# Substitutions in a minibinder against glutaredoxin-2

How can a helical binder grip a surface that mixes charged groups, small polar side chains and exposed backbone with scattered hydrophobic residues? Each polar group it covers gives up water and needs a suitable partner in return. The target here is mitochondrial glutaredoxin-2 from Brachycera, and the binder has 94 residues. All structures and effects on binding below are computed predictions, with no laboratory measurement behind them.

Target sequence: MGSVVSQLPKASIVDMSSPQAVFVQNTLKQHKVVIFSKSSCPYCSMAKDQFKKLNVPYHVVELDQRNDCSDIQNVLGEMTGARTVPRCFIDGTFIGGGTDVKKMYETGALQKYFN

Starting binder: QSFIDQLIKKMNKKMDKLPLPKGMKKMKKDQKKRNKRQLKEAGSDKEKALKKAYNNARDFADDMKAVGVSKKTRKKYMKAIKKLIIKMAKKLAQ

Folding the sequences together gives this model.
Amino acid sequence: MGSVVSQLPKASIVDMSSPQAVFVQNTLKQHKVVIFSKSSCPYCSMAKDQFKKLNVPYHVVELDQRNDCSDIQNVLGEMTGARTVPRCFIDGTFIGGGTDVKKMYETGALQKYFN
Amino acid sequence: QSFIDQLIKKMNKKMDKLPLPKGMKKMKKDQKKRNKRQLKEAGSDKEKALKKAYNNARDFADDMKAVGVSKKTRKKYMKAIKKLIIKMAKKLAQ
């Protein structure tokens, strides 16, 4: 009984050699723009819209359609400081969530990645 | 009613009590579907189901954070889920 509660995820160490960590790193190597997303998240749609307006390719990983959603969110939490979606990357570098990407578009900062 | 069905039902009740913004209605519905599918995939492994339920609730709390749901609301939800998991875990010891 206490062992189930004590086994619940808390401030645990994320295994960066896991299949999920490997998947994240490989995805970032294969695509210039990567959005880790959930399919019905409004801020995820907001992020996608910015890249759509720039008419640039963007790769989407829909975490809510995966059985390992929580494991991938753990990896992203370790890499970016938050488990929230979206987690947006350009050239393998974390650039922010949905409101960050929108602000970058509004200021012209986002466009600089594609010149 | 099976252990897994009871867990699903009680998790759904906790989610339905949440004061969620309009934009989260579809996300909540989708999360309920994922909970049902993934918890039933645990089969007879009830401890695995409880761990999965906790992870799914934490994921949904992060979704709530992303859309600006207060920390107070998110913490109350996770406390209710943890209490539910402890209660269900006591049933396994019987």
């Amino acid at each position: 009984m206490g062992s189930v509660v004590s086994q619940l995820p808390k401030a645990s160490i994320v295994d960066m050699s896991s299949p999920q960590a490997v998947f994240v790193q490989n995805t970032l190597k294969q695509h210039k723009v990567v959005i880790f997303s959930k399919s019905s998240c409004p801020y995820c749609s907001m992020a996608k819209d910015q890249f759509k307006k720039l008419n640039v390719p963007y790769h989407v990983v829909e975490l809510d359609q995966r059985n390992d959603c929580s494991d991938i969110q753990n990896v992203l939490g370790e890499m970016t400081g938050a488990r929230t979606v979206p987690r947006c990357f350009i050239d393998g570098t974390f650039i922010g969530g949905g409101t960050d990407v929108k602000k970058m578009y509004e200021t012209g900062a986002l466009q600089k990645y594609f010149n | 009613q099976s252990f897994i069905d009871q867990l699903i039902k009680k998790m759904n009740k906790k989610m339905d009590k949440l004061p969620l913004p309009k934009g989260m209605k579809k996300m909540k519905k989708d999360q309920k579907k994922r909970n049902k599918r993934q918890l039933k995939e645990a089969g007879s492994d009830k401890e695995k189901a409880l761990k999965k339920a906790y992870n799914n609730a934490r994921d949904f709390a992060d979704d709530m954070k992303a859309v600006g749901v207060s920390k107070k609301t998110r913490k109350k939800y996770m406390k209710a889920i943890k209490k539910l998991i402890i209660k269900m875990a006591k049933k396994l010891a019987q």

Each candidate is built from, and compared with, the best design so far.

## 1. K26->H

K26->H ranks worse than the starting design. The lysine, on binder helix 2, lies against target S40. With the shorter, mostly neutral histidine, the complex cannot be placed reliably, so there are no new contacts to interpret. K26 stays.

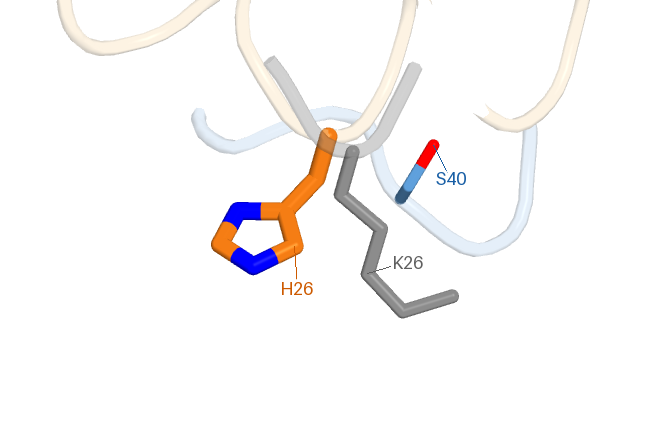
K26->H beside target S40, with the old side chain in gray, the new one in orange and target residues in blue. Each close-up shows one of several predicted models, with close polar atoms joined by dashes; only those that persist from model to model count as bonds in the text.

## 2. R58->S

Predicted binding is reduced by R58->S. This helix 3 arginine rests against target R83 despite their shared charge, and serine yields no dependable arrangement. Arginines can stack, so the contact may be worth more than the repulsion costs. R58 stays.

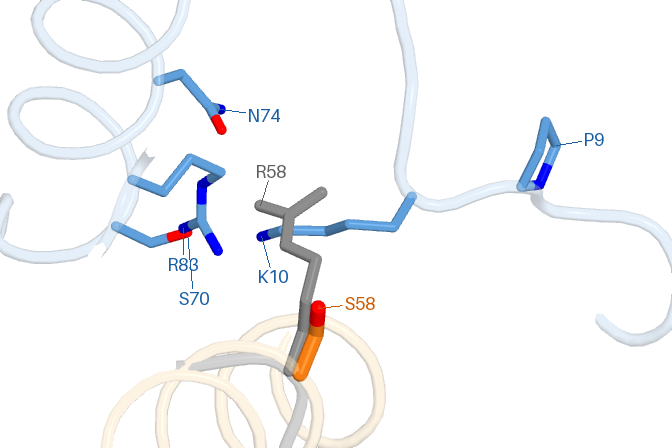
R58->S with target P9, K10, S70, N74 and R83.

## 3. D59->E

D59->E improves predicted binding and is carried forward. The helix 3 aspartate hydrogen bonds to target S70 and forms a salt bridge with R83. Glutamate gives up that bridge but touches C69 and bonds to both the side chain and backbone of S70, probably thanks to its extra reach.

Elsewhere, binder R34 gains a hydrogen bond to the target R66 backbone, binder Q38 gains one to N67, and binder D62 settles against R83.

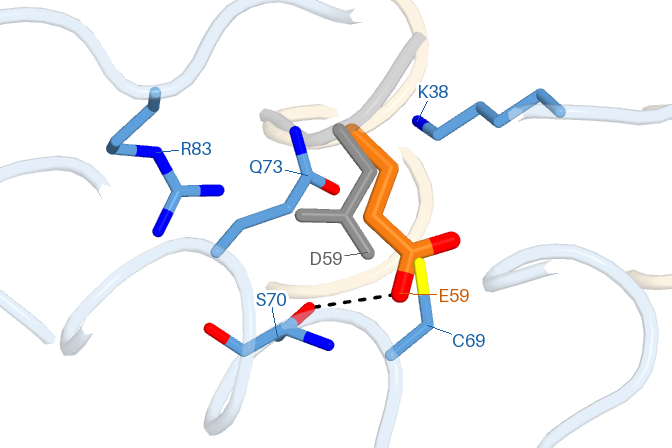
D59->E among target K38, C69, S70, Q73 and R83.

## 4. A66->T

A66->T scores above the best design so far and is kept. Alanine, on helix 3, touches target T84, whereas threonine meets Y43 and hydrogen bonds to the V85 backbone. Its methyl and hydroxyl appear to suit a spot where a ring adjoins exposed backbone. The gain comes despite lost contacts between binder Y54, R58 and K90 and target P9, R83 and M1, respectively.

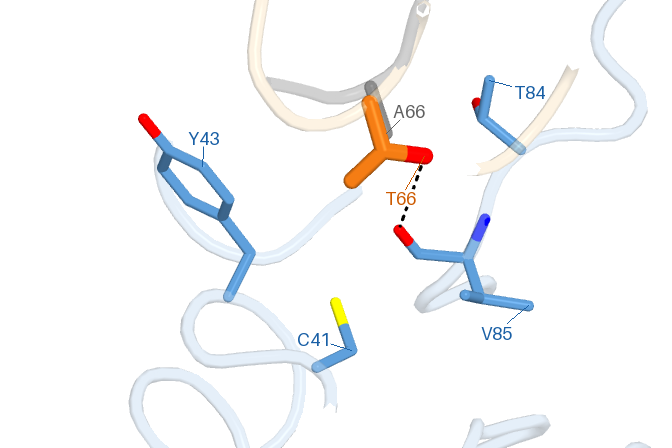
A66->T with target C41, Y43, T84 and V85.

## 5. E41->I/E59->I

With E41->I/E59->I, the modelled interaction gets much weaker, and no trustworthy complex emerges. Binder E41, on helix 2, only grazes target N67, while binder E59 hydrogen bonds to S70. Isoleucine's side chain cannot form such bonds, which makes position 59 the likelier cause, though the pair does not separate the effects. Both glutamates remain.

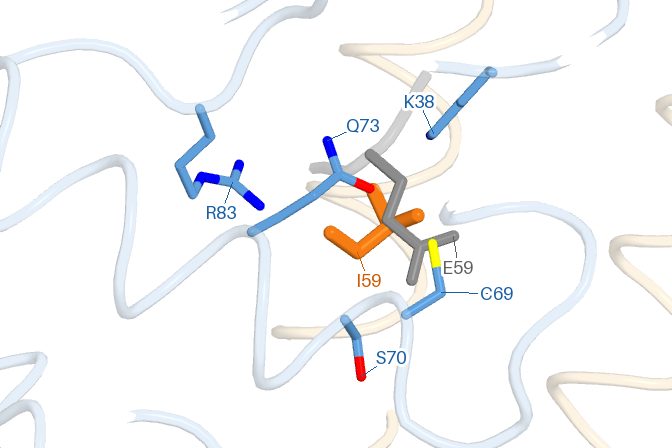
E59->I with target K38, C69, S70, Q73 and R83.

## 6. V67->F

V67->F is predicted to stabilize the complex and joins the design. Valine, on helix 3, reaches target Y43, and phenylalanine covers P42 as well. Proline and tyrosine both offer good surfaces for an aromatic ring, a plausible source of the gain. Binder R58 also picks up a hydrogen bond to target N74.

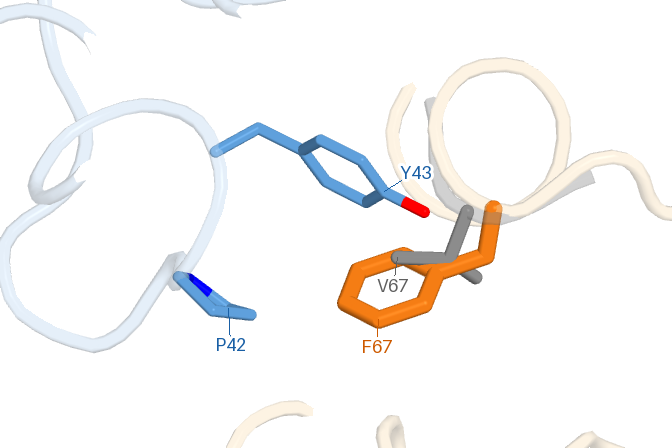
V67->F next to target P42 and Y43.

## 7. F67->H

F67->H scores below the best design so far. Histidine keeps the contact with target Y43 but loses P42, and the bond from binder R58 to N74 disappears. Like valine, this smaller, more polar ring seems to cover too little of the patch. F67 is retained.

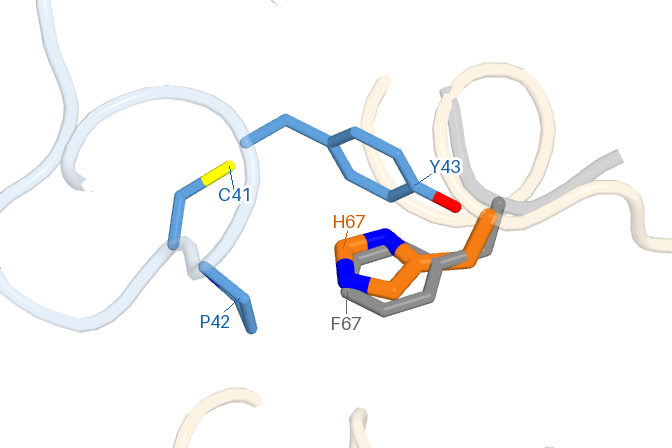
F67->H with target C41, P42 and Y43.

## 8. G23->A

G23->A reduces predicted binding. Neither residue makes a lasting target contact from this helix 2 position, yet the hydrogen bonds from binder R58 to target N74 and from binder T66 to the V85 backbone are lost. The added methyl may shift the binder's own geometry. Glycine stays.

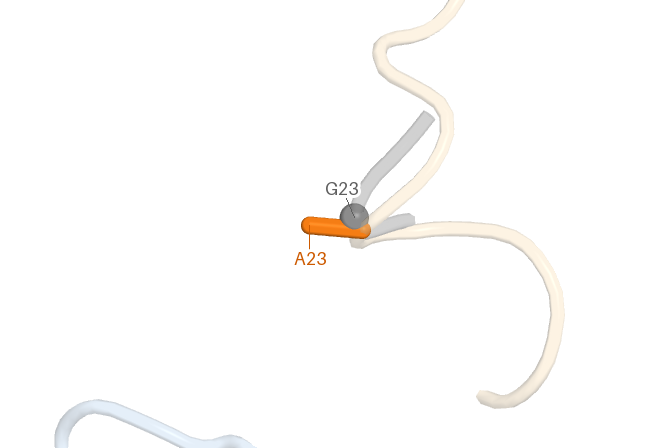
G23->A, with no target residue near enough to draw.

## 9. R74->K

R74->K ranks worse and is dropped. Both side chains are positive, and neither engages the target consistently from binder helix 4. The contacts do not explain this result.

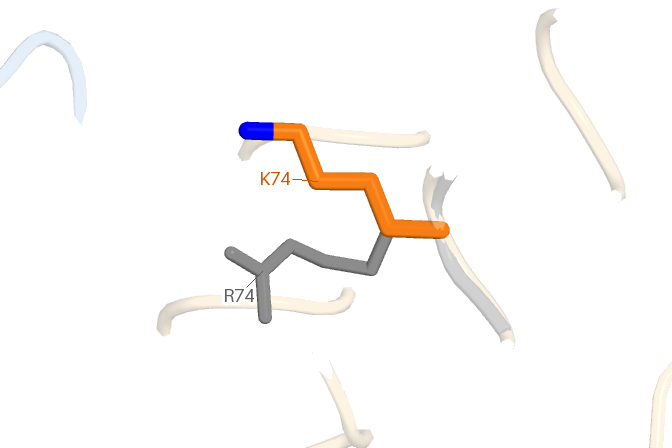
R74->K, with no target residue within drawing range.

## 10. D30->Y

Predicted binding is essentially unchanged by D30->Y. The helix 2 aspartate hydrogen bonds to target S40, whereas tyrosine lies against S40 and D64. Binder T66 also loses its bond to the V85 backbone. Added surface contact may roughly offset the lost bonds, and D30 is kept.

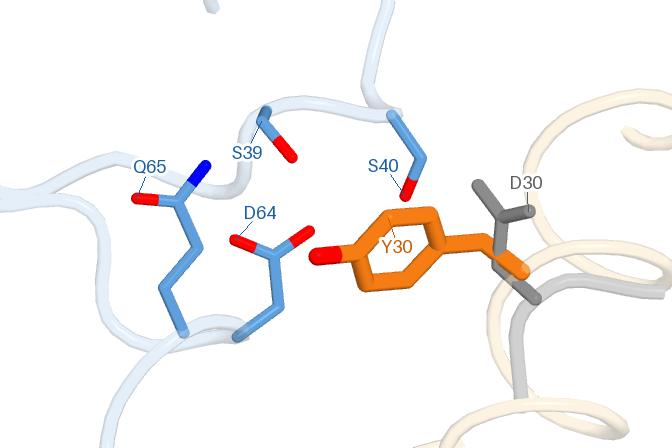
D30->Y with target S39, S40, D64 and Q65.

## 11. E59->Q

E59->Q scores far below the best design so far. Glutamate contacts target C69 and hydrogen bonds to S70, while glutamine leaves the binder's placement uncertain. The two are nearly the same size, so the negative charge, which makes a stronger hydrogen bond acceptor, probably matters. E59 stays.

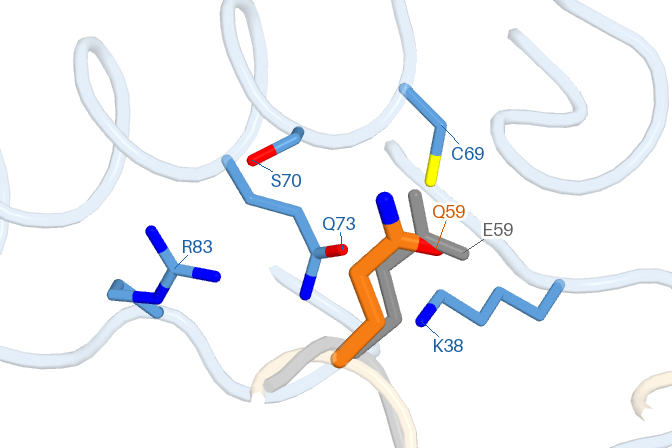
E59->Q among target K38, C69, S70, Q73 and R83.

## 12. D62->E/I86->V

D62->E/I86->V is predicted to destabilize the complex greatly and is discarded. Binder D62, on helix 3, hydrogen bonds to target Q73 and forms a salt bridge with R83. Binder I86, on helix 4, sits against V5. The candidate has no reliable bound structure. A longer acid could misalign the polar contacts and a smaller valine could loosen the hydrophobic one, but neither is tested alone.

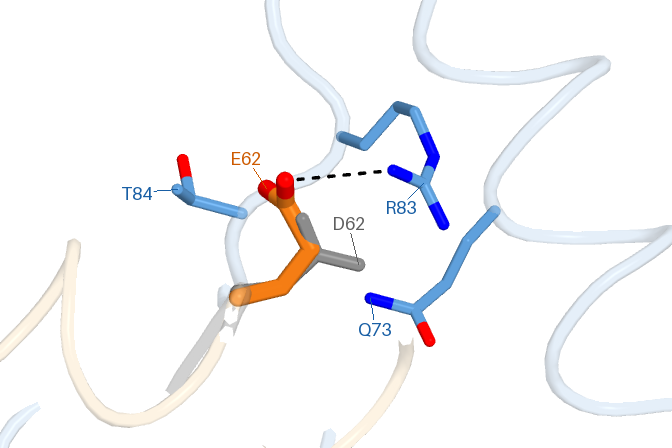
D62->E with target Q73, R83 and T84.

## 13. Q38->L/N55->D

Q38->L/N55->D ranks better, and both substitutions are carried forward. On binder helix 2, leucine replaces glutamine's hydrogen bond to target N67 with nonpolar contact, while binder R37 and E41 gain hydrogen bonds to N67. On helix 3, aspartate touches target S70 and bonds to it through its own backbone, just as asparagine does. The visible changes center on N67, but the credit belongs to the pair.

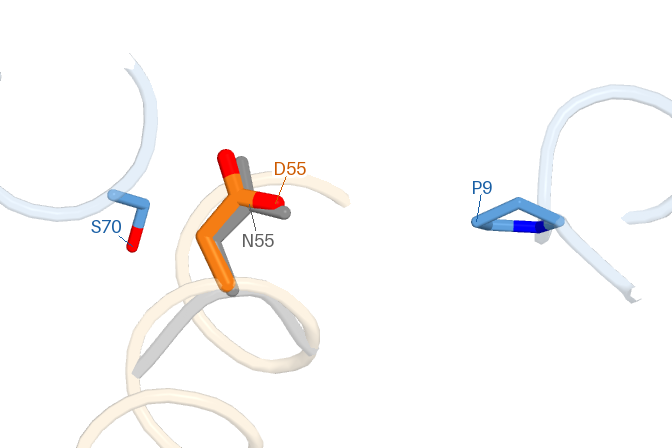
N55->D beside target P9 and S70.

## 14. R34->G/R58->E

Predicted binding is sharply reduced by R34->G/R58->E, and the model finds no convincing arrangement. Binder R34 hydrogen bonds to the backbone of target D64 and R66, while binder R58 bonds to N74 and lies against R83. Glutamate might seem a natural partner for R83, but any benefit is hidden in a pair that removes both arginines and puts a helix-weakening glycine in helix 2. Both arginines stay.

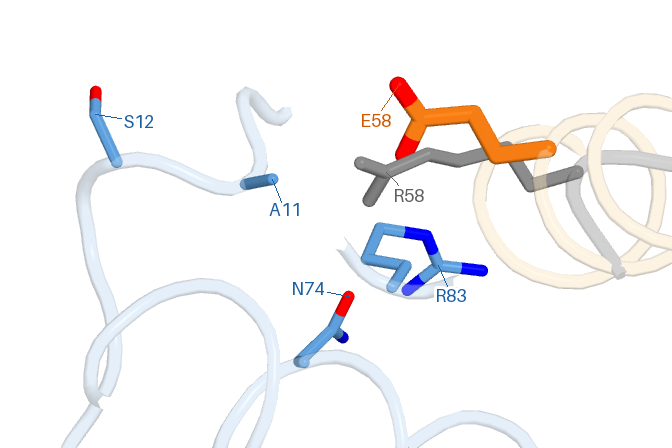
R58->E with target A11, S12, N74 and R83.

## 15. D30->S

D30->S ranks about level with the best design so far and is not adopted. Aspartate hydrogen bonds to target S40 but sits near the like charge of D64, and serine only brushes either. Losing a bond and a repulsion together may cancel out. As with tyrosine, the position seems tolerant.

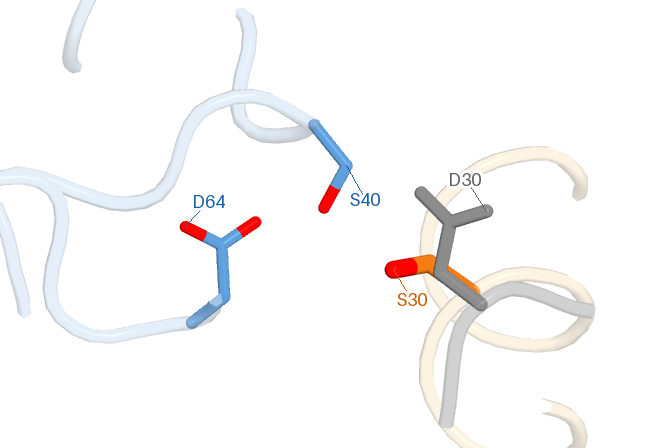
D30->S near target S40 and D64.

## 16. A93->F

A93->F leaves predicted binding about the same. Alanine, on binder helix 4, hardly reaches target M1, while phenylalanine rests against it. A chain terminus is often mobile, which may make that contact worth little. A93 remains.

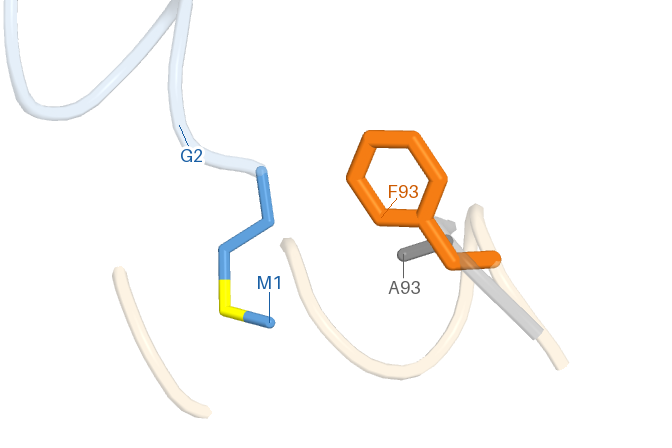
A93->F with target M1 and G2.

## 17. E59->T

The modelled interaction gets far weaker with E59->T, so glutamate is retained. Threonine touches target S70 and Q73 but loses the C69 contact and the hydrogen bonds to S70. Binder R34 gains contact with D64, but binder E41, D55 and T66 lose their bonds to target N67, S70 and V85, respectively. A short, neutral side chain apparently cannot anchor this region.

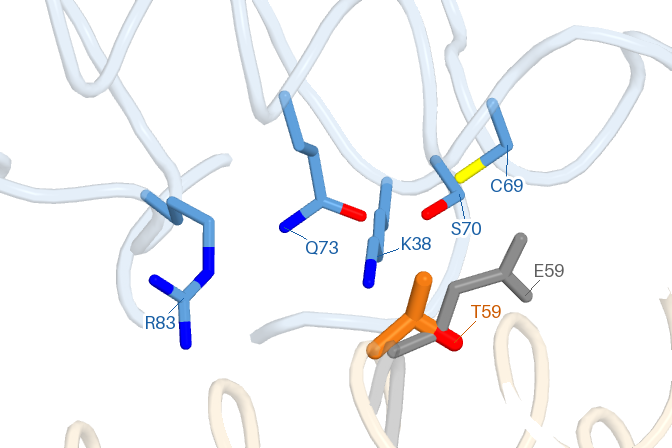
E59->T among target K38, C69, S70, Q73 and R83.

## The resulting design

The overall best is candidate 13, carrying Q38->L/N55->D/D59->E/A66->T/V67->F. It ranks far better than the start, and its interface is predicted with confidence.

Final binder: QSFIDQLIKKMNKKMDKLPLPKGMKKMKKDQKKRNKRLLKEAGSDKEKALKKAYDNAREFADDMKTFGVSKKTRKKYMKAIKKLIIKMAKKLAQ

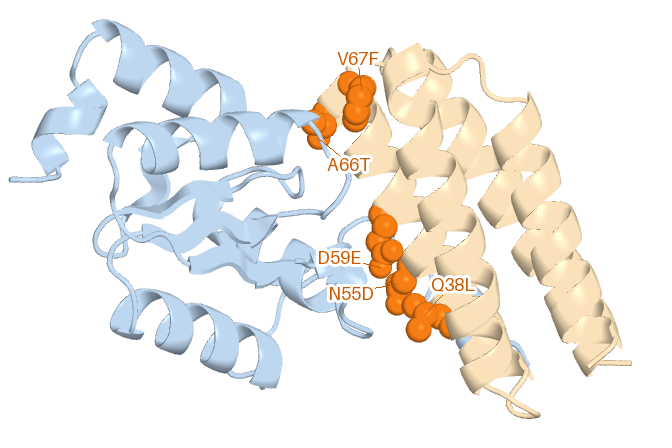
The whole final complex, with the target in pale blue, the binder in pale orange and side chains that differ from the start as orange spheres.

## What the predictions favor for this target

Binder helix 3 carries the clearest preferences. Position 59 favors an acid, ideally glutamate, which reaches the side chain and backbone of target S70. Position 66 favors threonine beside Y43 and the V85 backbone, and position 67 favors a large nonpolar ring across P42 and Y43. R58 is worth keeping despite the neighboring charge of target R83. Binder D62 and D63 form salt bridges with target R83 and K38, though neither is varied alone.

On helix 2, binder K26 and M27 lie against target S40, R34 bonds to the backbone of D64 and R66, and R37, L38 and E41 surround N67. L38 and D55 are supported only as a pair. Binder L50, Y54 and I86 supply nonpolar contact with the target's N-terminal segment, while the substitutions tried at binder positions 30 and 93 make little difference.

The predictions argue against neutral residues at binder position 59, serine at 58 and histidine at 26 or 67. They also disfavor D62->E/I86->V and R34->G/R58->E as pairs. Even mild changes away from the interface, G23->A and R74->K, reduce predicted binding, so a lack of target contacts does not make a position free to vary.